Mutating a nanobody against a HicB-like antitoxin

The target was a HicB-like antitoxin domain-containing protein from Lactobacillaceae, and the sequence used may be just one domain of it.

Target sequence: MKKDMVIYPAIFSQDGDYVFVQVPDLPGGFTQGTDTLDAVTMAEDLIGNLLEDKVNYPKPSEPQNLNLSTGESLVYISVDLAEFRAKYSRTVRKNVTIPEYLNVMAKEQRINVSQVLTEALKAKLSV

Starting nanobody (VHH, 120 residues): QLQLQESGPGLVKPSETLSLTCTVSGGSINDSNYLWGWIRQPPGKGLEWIGHITRFGTAEYNPSLENRVTISVDTSKNQFSLKLSSVTAADTAVYYCARIHALSLEVDHRGQGTLVTVSS

Predicted complex (target, then binder):
């Protein structure tokens, strides 16, 4: 499985009982965590969710171009988007048509047709 | 105390560009928890979100308007702006600038609004 690594600067700040997170380079790039560790995890999930269906990614900002306010910290967050897609993809129901003789043979041999389809698609898509 | 004040022409001719500025006082556009947005209300209709922008210039727009709209921010002047090109009578509305909480997407402050009429 090919890696698909991205990295973005994230800005952390304390907001009451939460750590507020902004990823300036991503539209909708806001989240929060209950502490620093949770905020890092939430930032990873945010980046993954915003980019999982993209083929082109925004360029990360240079740190010197981000005017941080008092109390803000810069935290770099990296995500392997290939791993994210594989781990967090949702299973969907898809109706397909196959020749009846294959359906009968697969049932007799107890083949998991959903798994076979998934594996064939991964091979075809090089993931 | 935070105040948002819209400014710009109240009358715009069809096919021209509607241009408004929001001046923020009693607070800072460089506040990390907020988005800075534009909303409008055509006569007799509900509120319509136009778009919003972060303090870093990252904008999101209503898909129905995105090919005609530009929102800009100038943190040094504590202002943000709206340009809506190729206007028609359908763009006649009261236009509001707003501060929107970034996580909840709720408007927590809104300007008094300015009527912009599109008429020949």
């Amino acid at each position: 499985m090919k890696k698909d690594m991205v990295i973005y600067p994230a800005i952390f700040s304390q907001d009451g009982d939460y750590v507020f997170v902004q990823v300036p380079d991503l539209p909708g790039g806001f989240t929060q965590g209950t502490d620093t560790l949770d905020a890092v995890t939430m930032a990873e999930d945010l980046i993954g969710n915003l980019l999982e269906d993209k083929v082109n990614y925004p360029k990360p900002s240079e740190p010197q171009n981000l005017n941080l306010s008092t109390g803000e910290s810069l935290v770099y967050i990296s995500v392997d988007l290939a791993e994210f897609r594989a781990k967090y993809s949702r299973t969907v129901r898809k109706n397909v048509t196959i020749p009846e003789y294959l359906n009968v043979m697969a049932k007799e041999q107890r083949i998991n047709v959903s798994q076979v389809l998934t594996e064939a698609l991964k091979a075809k898509l090089s993931v | 105390q935070l105040q948002l004040q819209e400014s710009g022409p109240g009358l715009v001719k069809p096919s021209e560009t509607l241009s408004l500025t929001c001046t923020v006082s009693g607070g800072s556009i460089n506040d990390s928890n907020y988005l800075w947005g534009w909303i409008r209300q055509p006569p007799g209709k509900g509120l319509e979100w136009i778009g919003h922008i972060t303090r870093f210039g990252t904008a999101e727009y209503n898909p129905s308007l995105e090919n005609r709209v530009t929102i800009s921010v100038d943190t040094s002047k504590n202002q943000f702006s709206l340009k809506l090109s190729s206007v028609t009578a359908a763009d006649t509305a009261v236009y509001y600038c707003a501060r929107i909480h970034a996580l909840s997407l709720e408007v927590d402050h809104r300007g008094q609004g300015t009527l912009v009429t599109v008429s020949s």

Numbering runs sequentially along each chain, not by an antibody scheme. The site on the target comprised strand residues I11, S13, Q14, D15, F20, Q22, F30, T31 and Q32, plus loop residues P24, P27, G28, L66 to S69 and E72.

Every verdict on binding below came from a prediction, as did every structure; nothing was measured. Each variant was made from the best design at that point, which I call the parent sequence. Mutations always refer to the nanobody.

1. A102L and L103A swapped two neighbours in CDR3. A102 had rested on target F30, and L103 against target F20, F30, T31 and Q32. Honestly, the double mutant looked like a big step backward in the prediction. It had no reliable binding pose. The order of small and large side chains probably mattered here, though this variant could not separate the two mutations.

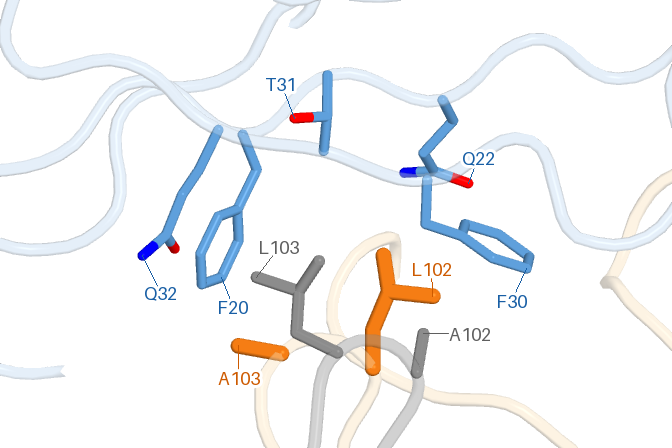
A102L and L103A near target F20, Q22, F30, T31 and Q32, with old side chains gray, new ones orange and target residues blue. Here and below, any dashes link polar atoms that lie close in one sampled model; some don't hold up in repeat predictions, and the text doesn't count them.

2. A102F put an aromatic ring where the alanine methyl had met target F30. Against the target, this variant was predicted to perform far worse than the parent sequence. No convincing complex emerged. Aromatic rings can stack well, but they need room, and there may have been none here.

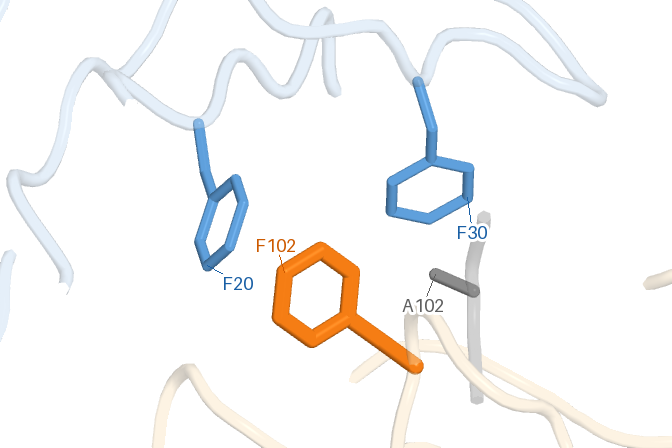
A102F beside target F20 and F30.

3. A102V made a smaller addition at the same contact with target F30. In summary, predicted binding went sharply downward. The nanobody could not be placed with confidence. Valine adds only two methyl groups, so either the space was very tight or branching next to the backbone did not suit the loop.

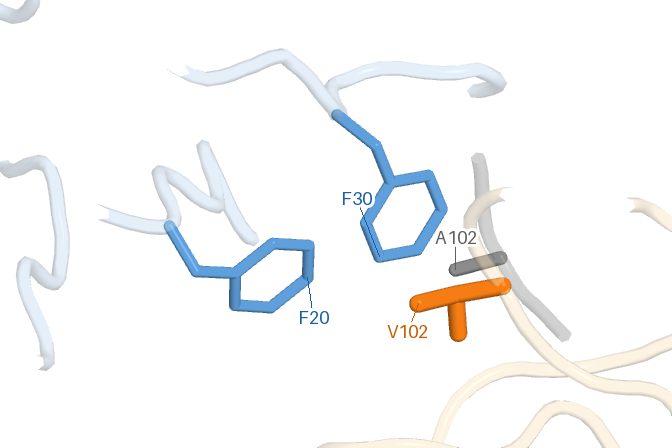
A102V beside target F20 and F30.

4. E60R reversed the charge of a CDR2 residue that had touched target P27 and hydrogen bonded to the backbone of target G28. Under E60R, modelled binding was far worse, with no dependable pose. An arginine side chain cannot accept a hydrogen bond as glutamate does, and its length or positive charge may also have been unwelcome.

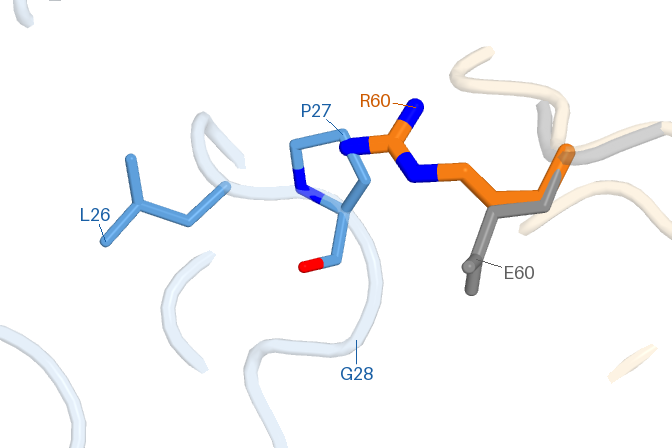
E60R laid onto the parent's pose, with target L26, P27 and G28.

5. S32G and L103Q came together. S32 in CDR1 had only grazed target S13, F20, Q22, F30 and E72, while L103 had covered the patch around target F20 and F30. The mutant looked like a large step backward in predicted binding, and its placement was uncertain. A polar amide on aromatic rings could have been responsible, as could a loop loosened by glycine.

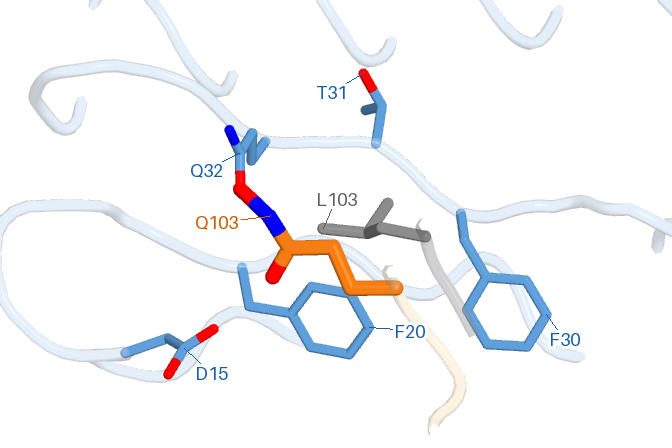
L103Q with target D15, F20, F30, T31 and Q32.

6. S32R replaced that lightly engaged serine, near target S13 and E72, with a long, positive side chain. Against the target, the variant was predicted to perform on par with the parent sequence, and it was not kept. The arginine formed a salt bridge with target E72, hydrogen bonded to target S13 and the T70 backbone, and lay against target F20. The cost of desolvating and ordering it may have cancelled those gains.

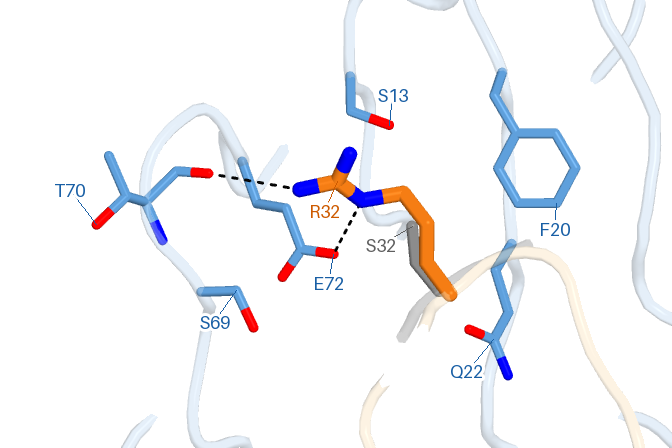
S32R with target S13, F20, Q22, S69, T70 and E72.

7. F56A removed the CDR2 ring that had sat among target I11, Q22, P24 and L66. The direction of computed binding was steeply downward. No trustworthy pose remained. A methyl group was presumably much too small to fill this mostly hydrophobic patch.

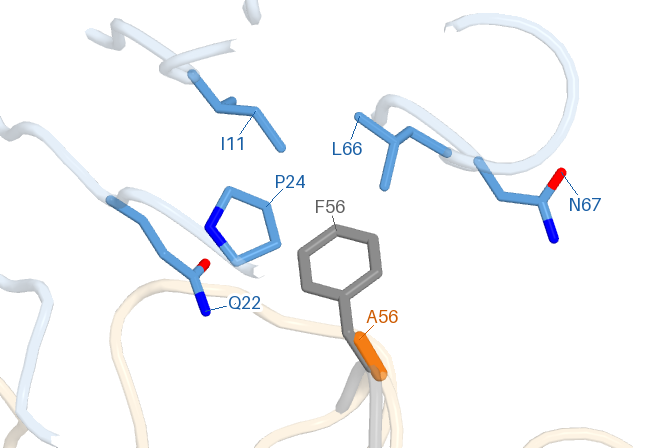
F56A laid onto the parent's pose, with target I11, Q22, P24, L66 and N67.

8. N33K and T58V changed two loops. N33 in CDR1 had brushed target D15 and F20, while T58 in CDR2 had hydrogen bonded to the target P24 backbone and touched target P27. Under this pair, predicted binding was far worse, and the complex was poorly defined. Valine has roughly threonine's shape without the hydroxyl, so a lost hydrogen bond was a plausible cause, but the lysine could not be ruled out.

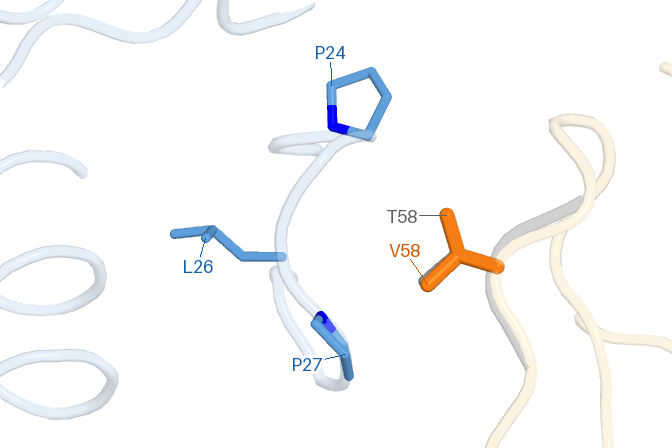
T58V laid onto the parent's pose, with target P24, L26 and P27.

9. A102L, this time alone, enlarged the residue facing target F30. Honestly, it looked like a major step backward in the model. Again there was no reliable pose. With valine, leucine and phenylalanine all faring alike, lack of space at 102 was the simplest reading.

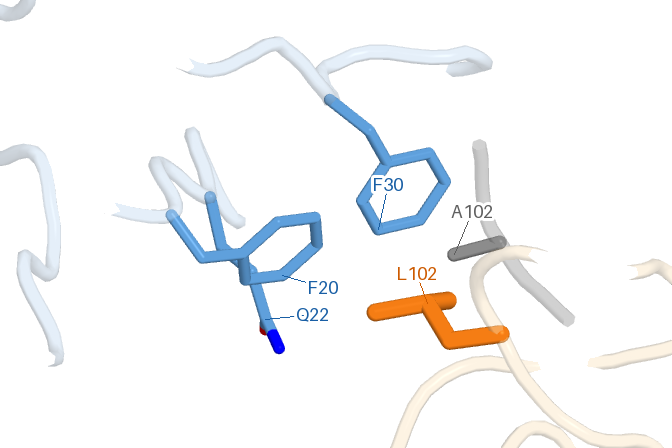
A102L with target F20, Q22 and F30.

10. N33Y and E60D enlarged the residue near target D15 and F20 and shortened the one reaching target P27 and G28. The variant was predicted to perform about as well as the parent sequence, which stayed in place. Y33 lay against target D15 and F20 and hydrogen bonded to the target Q14 backbone, while D60 made no lasting contact. Either a gain offset a loss, or the glutamate's contacts mattered little and arginine had caused trouble of its own.

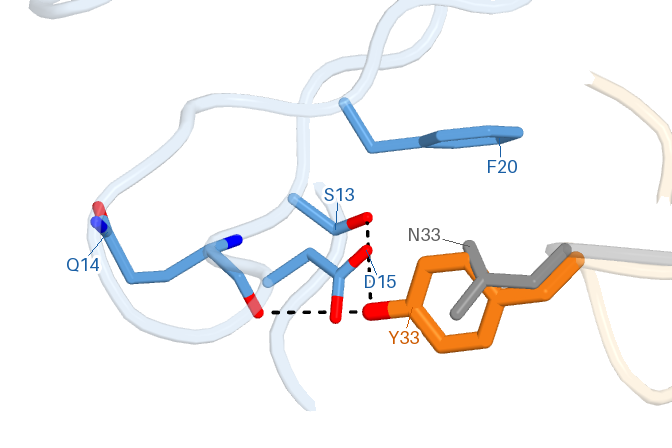
N33Y with target S13, Q14, D15 and F20.

11. N33I put a branched hydrocarbon where asparagine had skimmed target D15 and F20. In short, predicted binding moved upward, and this variant became the parent sequence. The isoleucine settled against target F20. It likely covered that ring better than a polar amide, which would rather stay in water.

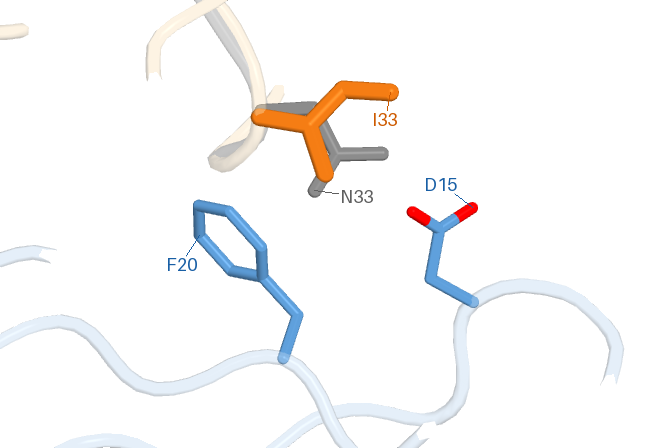
N33I beside target D15 and F20.

12. L103A trimmed the leucine that had spanned target F20, F30, T31 and Q32. Under L103A, binding was predicted to be far worse, and no credible pose was found. Losing hydrophobic cover over the two target rings was the likely cause. Each half of the first variant had now proved damaging alone, though in different parents.

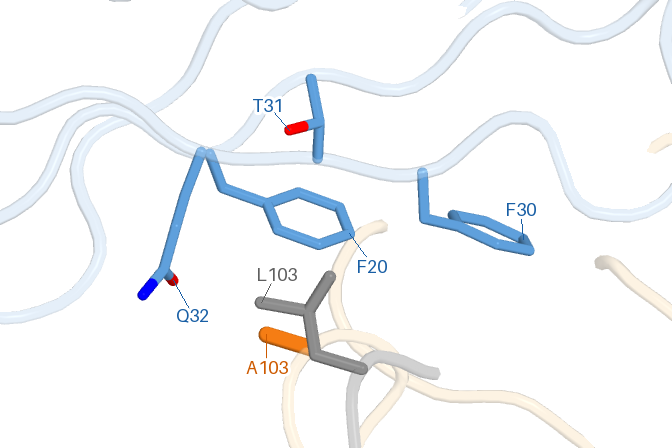
L103A with target F20, F30, T31 and Q32.

13. S32R and R55L moved an arginine from CDR2 to CDR1. S32 had made only glancing contacts, whereas R55 had a salt bridge with target E72 and a hydrogen bond to target S69. In the prediction, the mutant looked like a long step backward. R32 paired with target E72, touched target I11 and hydrogen bonded to the target N67 backbone, but L55 found no consistent partner. Since S32R had been neutral in the earlier parent, suspicion fell on R55L, and a salt bridge from another position was apparently no substitute.

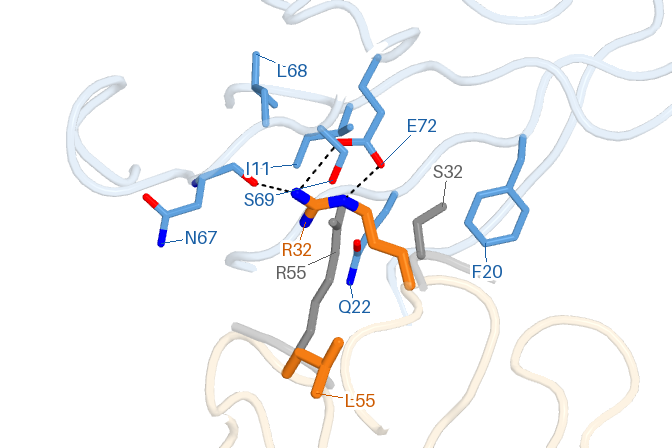
S32R and R55L with target I11, F20, Q22, N67, L68, S69 and E72.

14. F56L exchanged the ring among target I11, Q22, P24 and L66 for an aliphatic side chain. Against the target, this variant was computed to perform far worse than the parent sequence. Leucine kept only the contact with target P24, although nanobody R55 gained a hydrogen bond to the target N67 backbone. Together with F56A, this suggested that the patch needed the ring's reach and flat shape as well as its hydrophobicity.

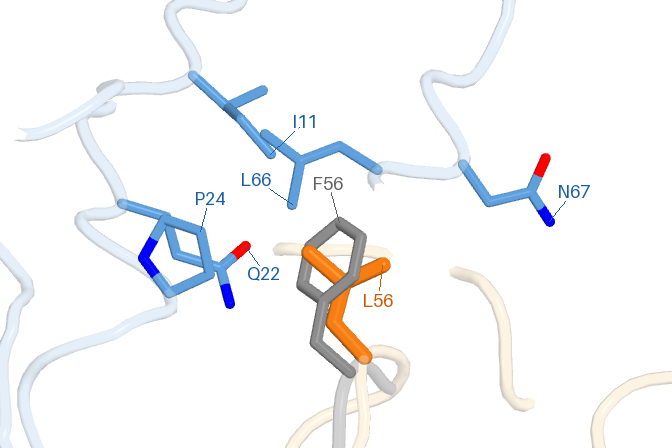
F56L with target I11, Q22, P24, L66 and N67.

15. R55G removed the side chain that had engaged target S69 and E72. The upshot was a steep fall in predicted binding, with no well-defined pose. Glycine may have loosened CDR2, but what it shared with leucine at this position was the loss of a positive charge beside target E72.

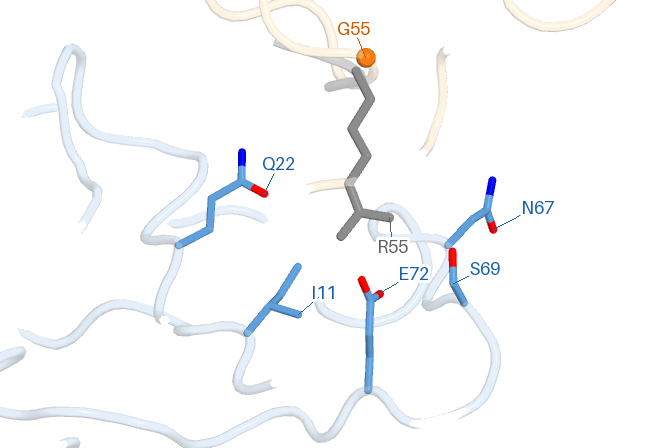
R55G laid onto the parent's pose, with target I11, Q22, N67, S69 and E72.

16. S32V and R55K made the loosely contacting serine hydrophobic and changed the basic group facing target S69 and E72. Under this pair, predicted binding was better, and both mutations joined N33I in the parent sequence. V32 nestled against target I11, F20, Q22 and E72, with its backbone hydrogen bonding to the last two. K55 kept the salt bridge and hydrogen bonded to the target N67 backbone. Elsewhere on the nanobody, the N30 backbone bonded to target S69 and I33 reached target D15, while E60 lost touch with target P27 and D31 came close to the like-charged target E72. A snugger CDR1 with the charge at 55 preserved was a reasonable explanation, but neither mutation was tested alone.

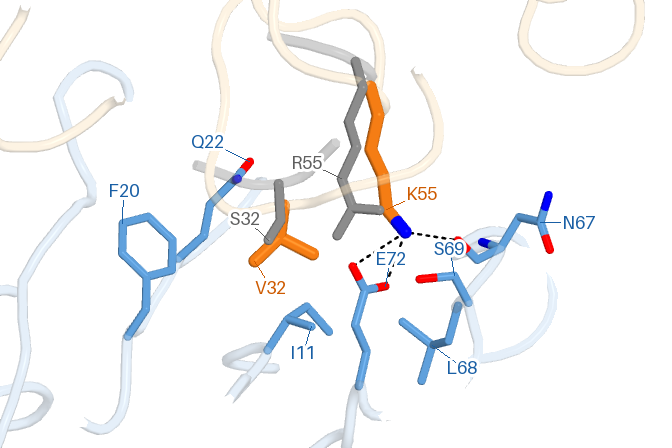
S32V and R55K with target I11, F20, Q22, N67, L68, S69 and E72.

17. V32Y put a phenol ring where valine had met target I11, F20, Q22 and E72. Honestly, the mutant looked like a big step backward in modelled binding, and valine stayed. Tyrosine touched target S13 and F20 and hydrogen bonded to the target Q14 backbone, giving up valine's contacts with I11, Q22 and E72. Nanobody T54 lost its contact with target Q22, and K55 traded its hydrogen bond to target N67 for one to S69. Nanobody E60 regained target P27 and D31 no longer crowded target E72, but that did not compensate. The ring was probably too large for valine's niche.

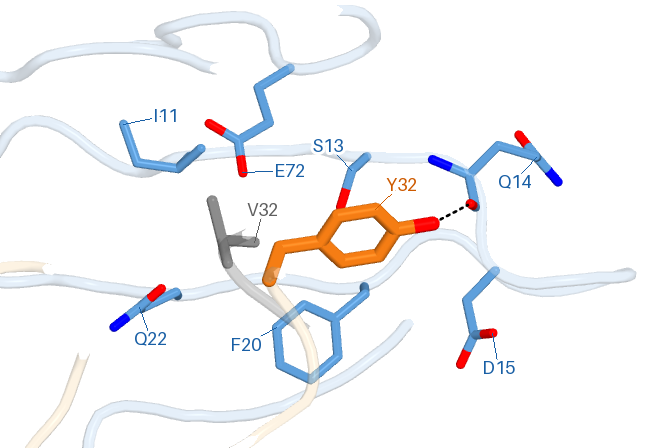
V32Y with target I11, S13, Q14, D15, F20, Q22 and E72.

The best design overall was variant 16, carrying S32V, N33I and R55K. It was predicted to bind far better than the starting nanobody, and its interface was modelled with confidence.

Final sequence: QLQLQESGPGLVKPSETLSLTCTVSGGSINDVIYLWGWIRQPPGKGLEWIGHITKFGTAEYNPSLENRVTISVDTSKNQFSLKLSSVTAADTAVYYCARIHALSLEVDHRGQGTLVTVSS

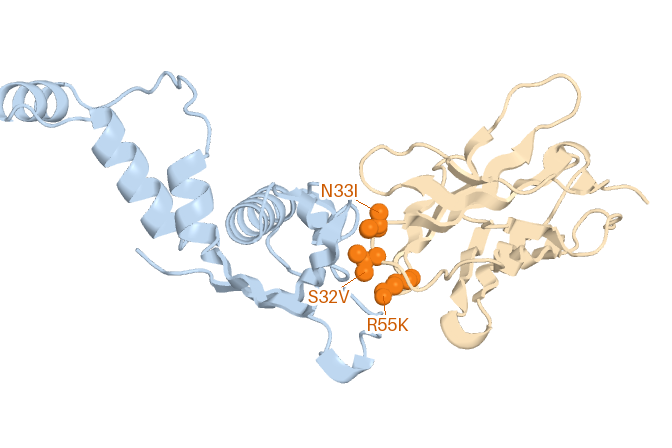
The whole final complex, with the target pale blue, the nanobody pale orange and the side chains that differ from the start as orange spheres.

For this target, the predictions favored closely fitted hydrophobic cover over its F20 and F30. On the nanobody, that meant leucine at 103, a residue as small as alanine at 102, and isoleucine at 33. They also favored phenylalanine at 56 to span target I11, P24 and L66, and a positive side chain at 55 facing target E72, with the best result coming from lysine there together with valine at 32. Threonine at 58 seemed worth keeping for its hydrogen bond to the target backbone, though it was only changed as part of a pair. Position 60 tolerated aspartate in place of glutamate, at least alongside N33Y.

The predictions argued against enlarging nanobody position 102, shrinking 56 or 103, removing the charge at 55, and placing arginine at 60 or tyrosine at 32. Extra contacts alone were a poor guide, as S32R showed. Both predicted gains came from variants that put a compact, branched hydrophobic residue in CDR1 next to target F20 while keeping the main contacts of CDR2 and CDR3.